# Designing a minibinder for phosphopantetheine adenylyltransferase

A phenylalanine on a helix of bacterial phosphopantetheine adenylyltransferase, an enzyme of coenzyme A synthesis, offers its ring to our 64-residue binder. Nearby, a target strand pairs with one of the binder's. All structures and outcomes here come from computation, not from binding experiments.

Target: MKAIYPGSFDPVHNGHLDLITRASDLFEHLTVAVYEESNQNVLFSSSERVNLISESILPYKKNVDVVPFSGLAVEFAKSLGAKFILRGLRAGFDFELEFEMALMWKKLNKHIDVVCLMSSLEYQFVYSSRIKEVVRLGGNITGLVPDNVIDAFKLKFK

Starting binder: LPKLTLEEQYEQAKEVAKQGMELTKEQEEKGNKNAVVLIKFRVEKADDGEEQLIASLYLIQLPN

Modelled complex:
């Protein structure tokens, strides 16, 4: 069974990596699909985001690919023969958005199953936007992201 | 299945998500880091033949 995990990953954080690791044990193949197109809020380029995830996962998980994509996630899943779209689920507001996305994706392609993995408790409040805000304010993000992401922030704000 | 309004589908799925969060907490309090709690959204037919979204909760034990 093949799945895709679509997202911006700007940047990837330990909540994402935990979810990728668990999902790699559920599916025969997992494609982490990085949205290539960005809005004005994206800090890292698509190639930077792909590389940061790849460096953190590919040495350890041989059934995982990390690739950029454009357009609708359901169409990209179909192009890969993936029958599953994976999402993470955290408390509160995530649920409403994930429900709406699941509803939309099922309307676009009823043959794609949407699966939400519950995030571990320690990552319930970890968001890429929060991490960027904490870094902008001079805060410490150790333990929230992999070390290569910490280094990437240092390079980005040189 | 009884036909649900979109609001009822949302509330059904929201209740399943709450149960999923509680189950996650239980597994982590037991120290079971190899449990995966997931929600699958499925299209199911209601009594009137219309399709609707139904959430189902699963607990999967990963190998070590």

That phenylalanine is the target's F95. The binder meets the site with its first helix and two strands. Every swap is in the binder, and each design is made from, and compared with, the best design so far.

## Design 1

Problem: Helix residue M21 touches target M118 and Q124, helix residue E28 hydrogen-bonds to target L121's backbone, and second-strand E51 grazes target K110. Would M21→L, E28→G and E51→G raise or lower predicted binding?

Solution: Lower it, so the start stands. L21 touches only target A91, and G28 has no lasting contact. Lost contacts and glycine's flexibility may both contribute.

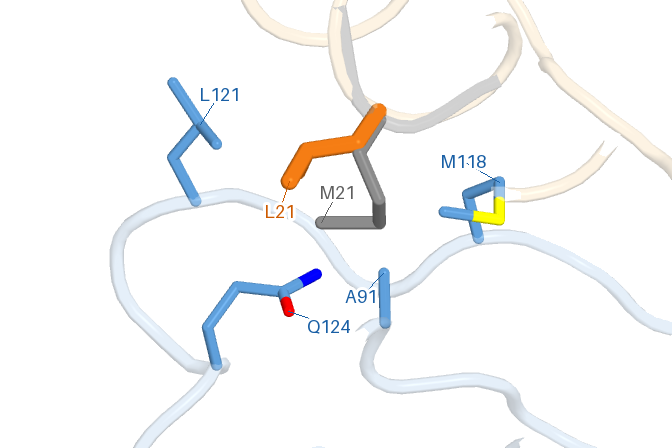
M21→L near target A91, M118, L121 and Q124, with the old side chain gray, the new one orange and the target blue. These views use one predicted model apiece and draw its polar contacts as dashes; only those that persist from model to model count as bonds in the text.

## Design 2

Problem: On the first strand, L38 rests against target V115 and L117, while I39 touches target M118 and pairs with target C116's backbone. How would L38→A and I39→L change modelled engagement?

Solution: They strengthen it, and both carry forward. A38 only brushes the target, and L39 keeps the backbone bond but leaves M118. The contacts don't explain this gain.

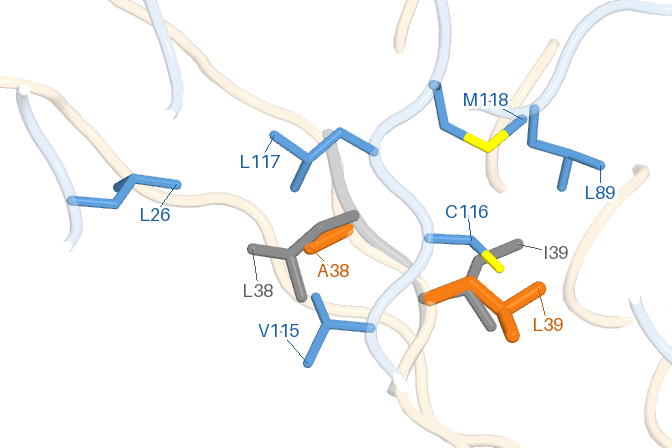
L38→A and I39→L near target V115, C116, L117 and M118.

## Design 3

Problem: Helix residue G20 grazes target M118, E28 bonds to target L121, and L39 pairs with target C116. How would you describe the predicted impact of G20→A, E28→M and L39→K?

Solution: Strongly negative, with no reliable bound structure, so design 2 stays. A charge in the largely hydrophobic space around position 39 is one suspect, though the swaps cannot be separated.

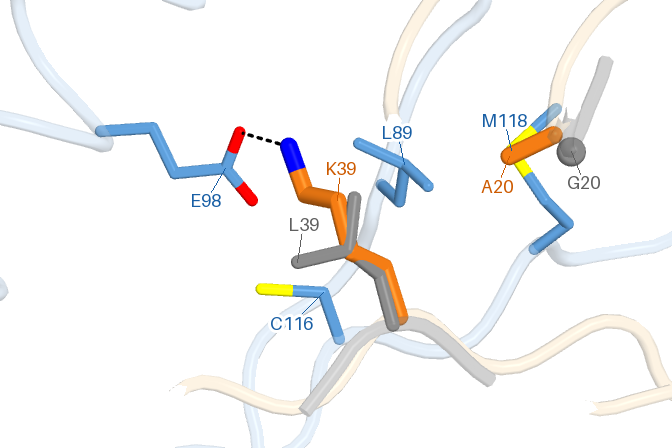
L39→K and G20→A near target L89, E98, C116 and M118.

## Design 4

Problem: Helix residue Y10 lies against target F95, E96 and F99. Is Y10→M a help, a hindrance or neither for predicted binding?

Solution: Neither, really, and Y10 stays. M10 loses F95 but keeps E96 and F99, while binder K14 gains a salt bridge to E96, which may compensate.

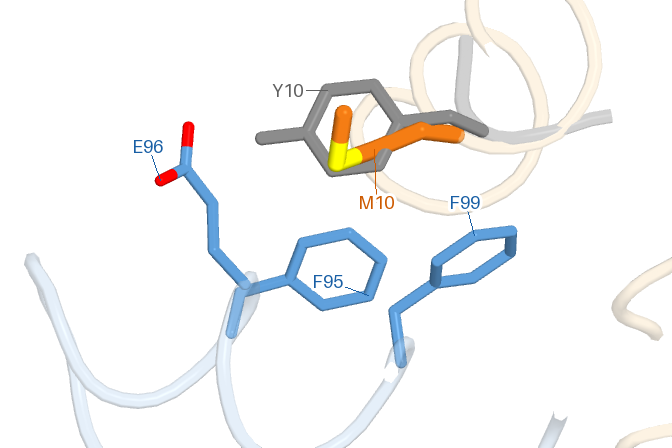
Y10→M beside target F95, E96 and F99.

## Design 5

Problem: Helix residue K14 touches target F95, E28 meets target S120 and L121, and first-strand V43 touches target K106. With K14→E, E28→V and V43→A, does predicted binding drop?

Solution: Yes, sharply, and the swaps are discarded. No trustworthy pose emerges, so contacts offer no explanation. E14 might repel target E96, and valine suits helices poorly.

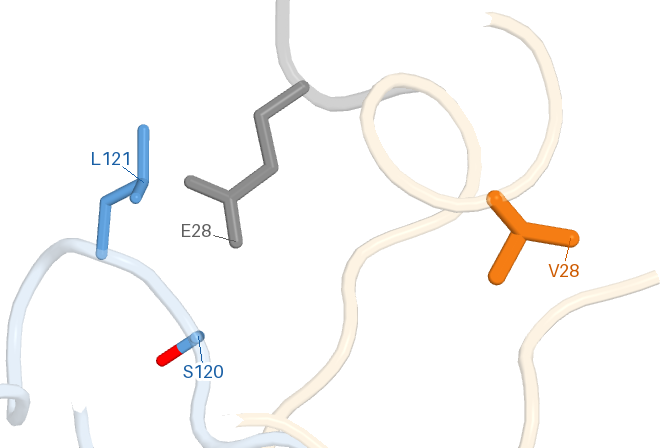
E28→V near target S120 and L121, with the variant overlaid on the earlier design's pose.

## Design 6

Problem: K14 leans on target F95. Could K14→Q alone boost predicted affinity?

Solution: No, it stays about level, and K14 remains. Q14 also touches F95, suggesting that this contact needs no positive charge.

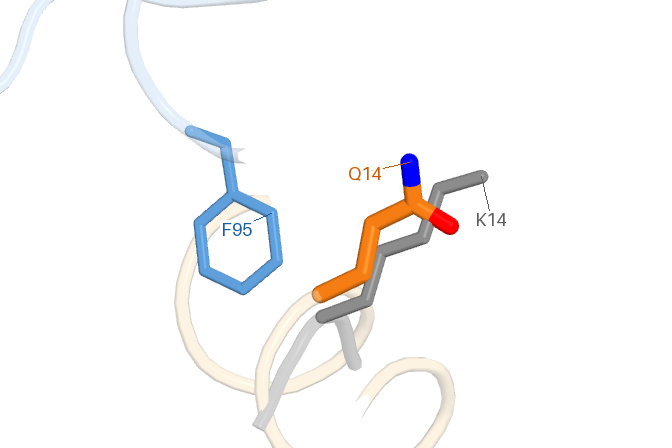
K14→Q beside target F95.

## Design 7

Problem: Early in the helix, L6 touches target F99 and L103, while K14 meets target F95. Would L6→V and K14→H raise or lower predicted binding?

Solution: Neither appreciably, so design 2 holds. H14 keeps F95, while the shorter V6 only skims its partners, hinting that close packing there matters little.

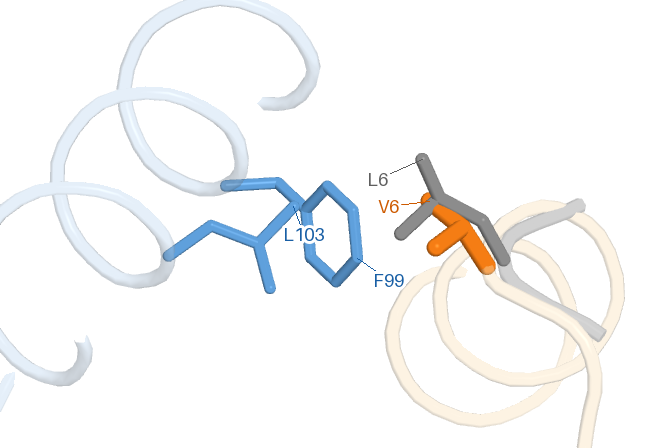
L6→V near target F99 and L103.

## Design 8

Problem: Helix residue T24 grazes target M118 and S119, and second-strand I60 touches target L26. How would T24→N and I60→W change modelled engagement?

Solution: They leave it about unchanged and are not kept. N24 meets M118 and hydrogen-bonds to S119's backbone, and W60 adds target V115. Losses elsewhere, including binder A35's bond to target R22, may offset these gains.

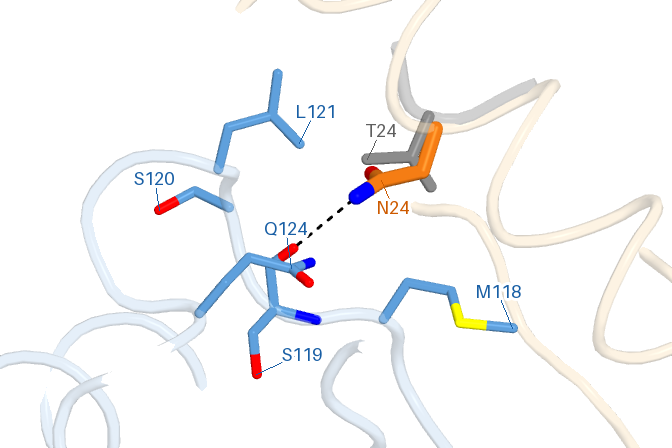
T24→N near target M118, S119, S120, L121 and Q124.

## Design 9

Problem: On the first strand, A35's backbone hydrogen-bonds to target R22, and L39 pairs with target C116. What is the predicted impact of A35→M and L39→Q?

Solution: Negative, leaving design 2 ahead. Q39 keeps the pairing, but M35 loses R22 and binder F41 loses C116. A polar amide may suit position 39 poorly, though either swap could be responsible.

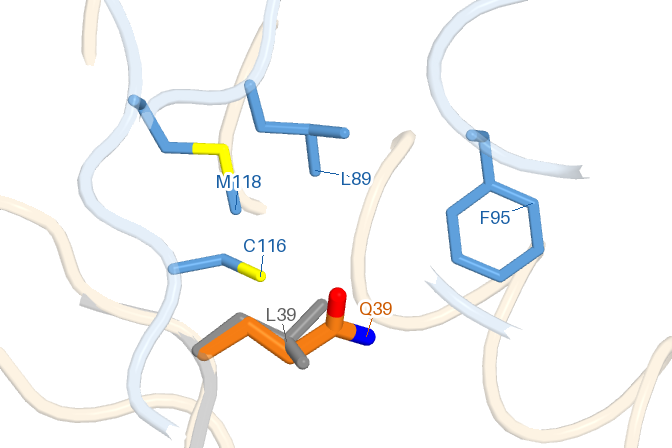
L39→Q near target L89, F95, C116 and M118.

## Design 10

Problem: M21 touches target A91, M118 and Q124, E28 bonds to target L121, and E51 now forms a salt bridge with target K110. What is your verdict on M21→W, E28→S and E51→D for predicted binding?

Solution: A help, and all three carry forward. W21 meets L121 and Q124, S28 touches L121 without the hydrogen bond, and D51 keeps the bridge. Elsewhere, binder Y10 gains a hydrogen bond to target E96. Tryptophan's broad ring may cover the target loop well, but its share is not isolated.

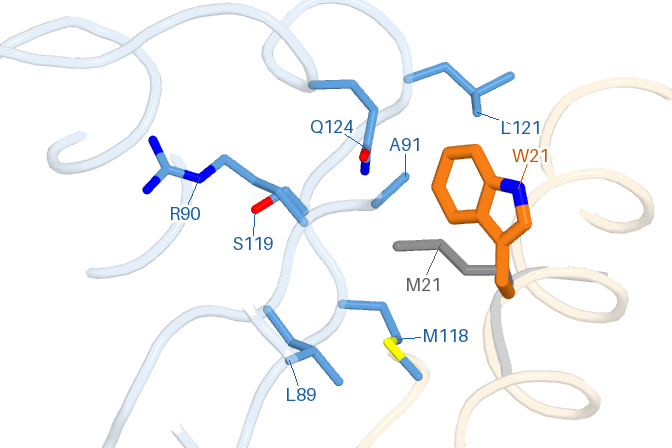
M21→W near target A91, M118, L121 and Q124.

## Design 11

Problem: L6 touches target L103. On the first strand, V36 touches target R22 and L117, and F41 nestles among target F99, A102, V114 and C116. With L6→R, V36→S and F41→I, does predicted binding drop?

Solution: Yes, so design 10 stays. R6 keeps L103 and S36 hydrogen-bonds to R22, but I41 retains only A102 and its backbone bond to V114. Reduced hydrophobic packing is a plausible cause.

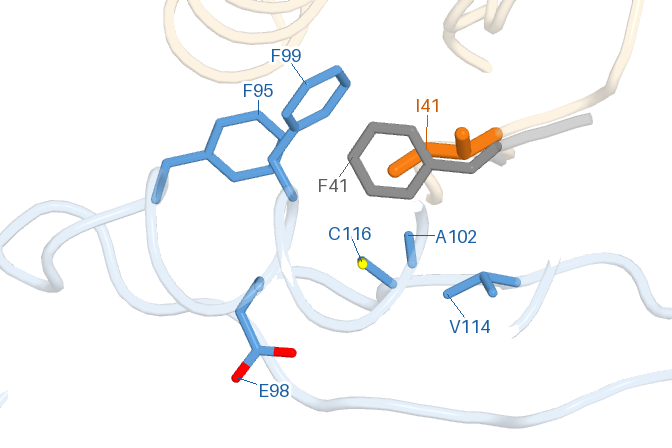
F41→I among target F99, A102, V114 and C116.

## Design 12

Problem: On the first strand, K40 touches target D113 and V115, and K45 sits near the like-charged target K110. Could K40→Y and K45→W boost predicted affinity?

Solution: No, they reduce it and are dropped. Y40 trades D113 for target F84, W45 grazes K110, and binder D51 loses its bridge to K110. The bulky rings may disturb this edge of the interface.

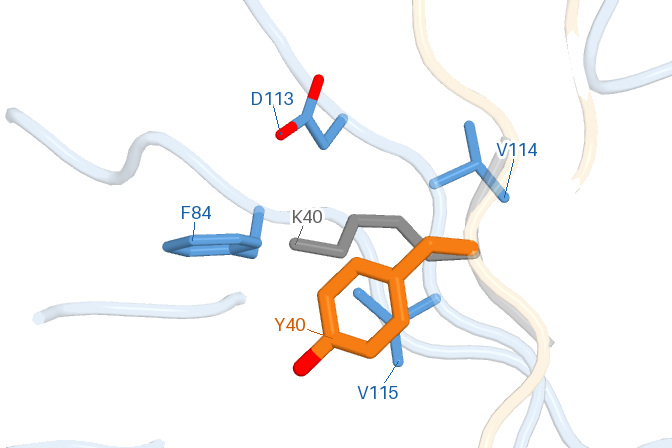
K40→Y near target F84, D113, V114 and V115.

## Design 13

Problem: Y10 touches target F95 and F99 and bonds to target E96, while helix residue K25 brushes target L121. Would Y10→K and K25→P raise or lower predicted binding?

Solution: Lower it greatly, so design 10 holds. K10 forms a salt bridge with E96 but loses F95, and P25 has no lasting contact. Since design 4 tolerates losing F95 here, suspicion falls on the new charge or on proline distorting the helix.

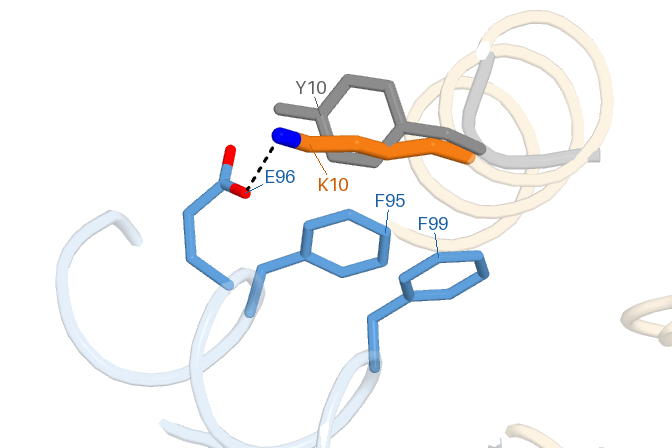
Y10→K beside target F95, E96 and F99.

## Design 14

Problem: K25 brushes target L121, while first-strand R42 and second-strand D51 form salt bridges with target D113 and K110, respectively. How would K25→N, R42→E and D51→N change modelled engagement?

Solution: They weaken it and are not kept. N25 still skims L121, but both bridges vanish. Losing complementary charges probably matters, especially as E42 now shares D113's negative charge.

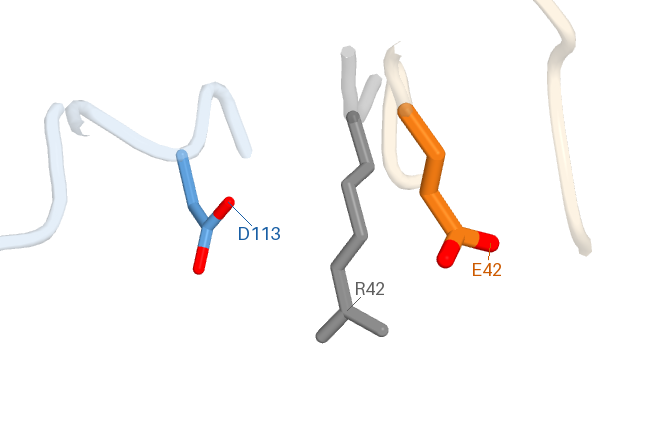
R42→E near target D113.

## Design 15

Problem: K40 lies against target D113 and V115. What is the predicted impact of K40→V?

Solution: Positive, and the swap carries forward. V40 touches only V115. Valine favors strands and is compact and hydrophobic, which may suit this spot better than lysine or design 12's tyrosine.

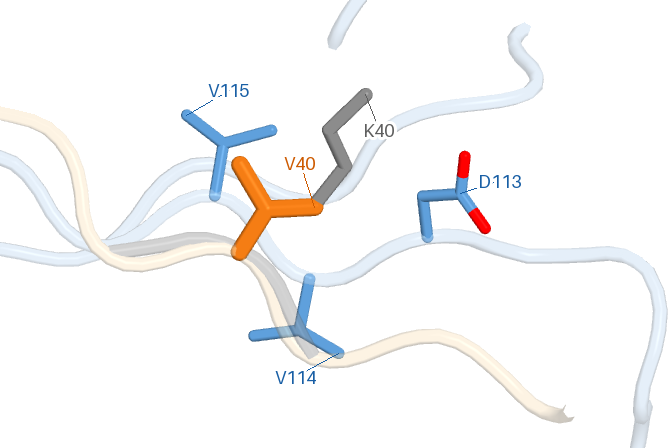
K40→V beside target D113, V114 and V115.

## Design 16

Problem: L39 pairs with target C116's backbone. Is L39→W a help, a hindrance or neither for predicted binding?

Solution: A severe hindrance, so L39 stays. W39 keeps the pairing and meets target L89, F95, C116 and M118, but binder F41 loses C116 and binder W21 loses target L121. The large ring probably crowds its neighbors, despite its extra contacts.

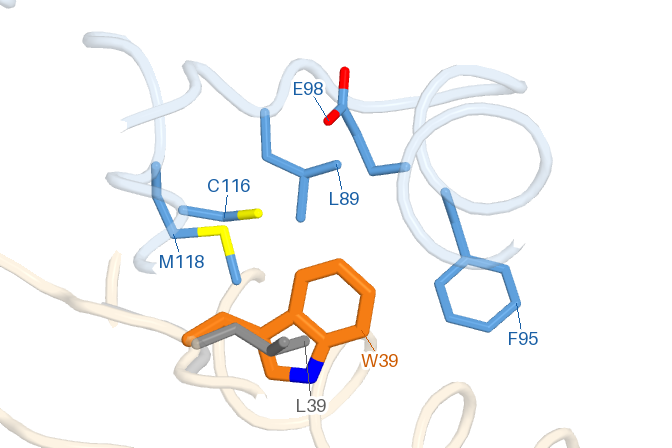
L39→W among target L89, F95, E98, C116 and M118.

## What this target wants

Design 15 is the overall best, carrying M21→W, E28→S, L38→A, I39→L, K40→V and E51→D. It has a confidently modelled interface and is predicted to bind far better than the start.

Final binder: LPKLTLEEQYEQAKEVAKQGWELTKEQSEKGNKNAVVALVFRVEKADDGEDQLIASLYLIQLPN

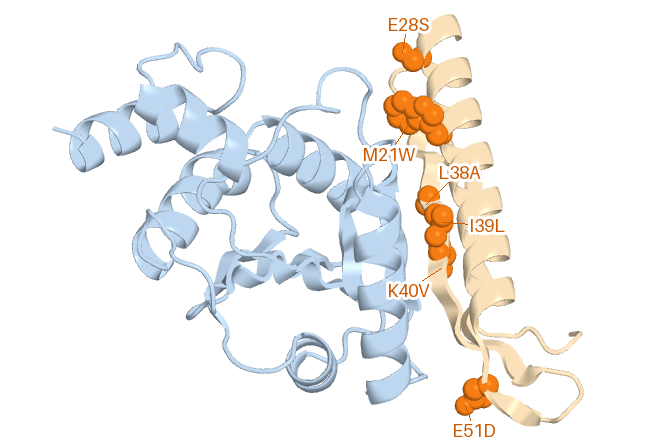
The final complex, with the target pale blue, the binder pale orange and changed side chains as orange spheres.

The predictions favor a binder strand whose residues 37, 39 and 41 pair with the backbone of target M118, C116 and V114. They favor leucine at 39, compact valine at 40 and, less certainly, phenylalanine at 41. Binder Y10, A13, A17 and L53 give hydrophobic cover to the target helix bearing F95 and F99, while binder positions 6 and 14 tolerate some variety.

At the edges, the favored design sets W21 against the target's L121 loop, positive R42 against target D113 and negative D51 against target K110, though none is tested alone.

The clearest thing to avoid is tryptophan's bulk at binder position 39. Combined swaps also caution against polar or charged side chains there, glycine or proline late in the helix, and removing the salt bridges.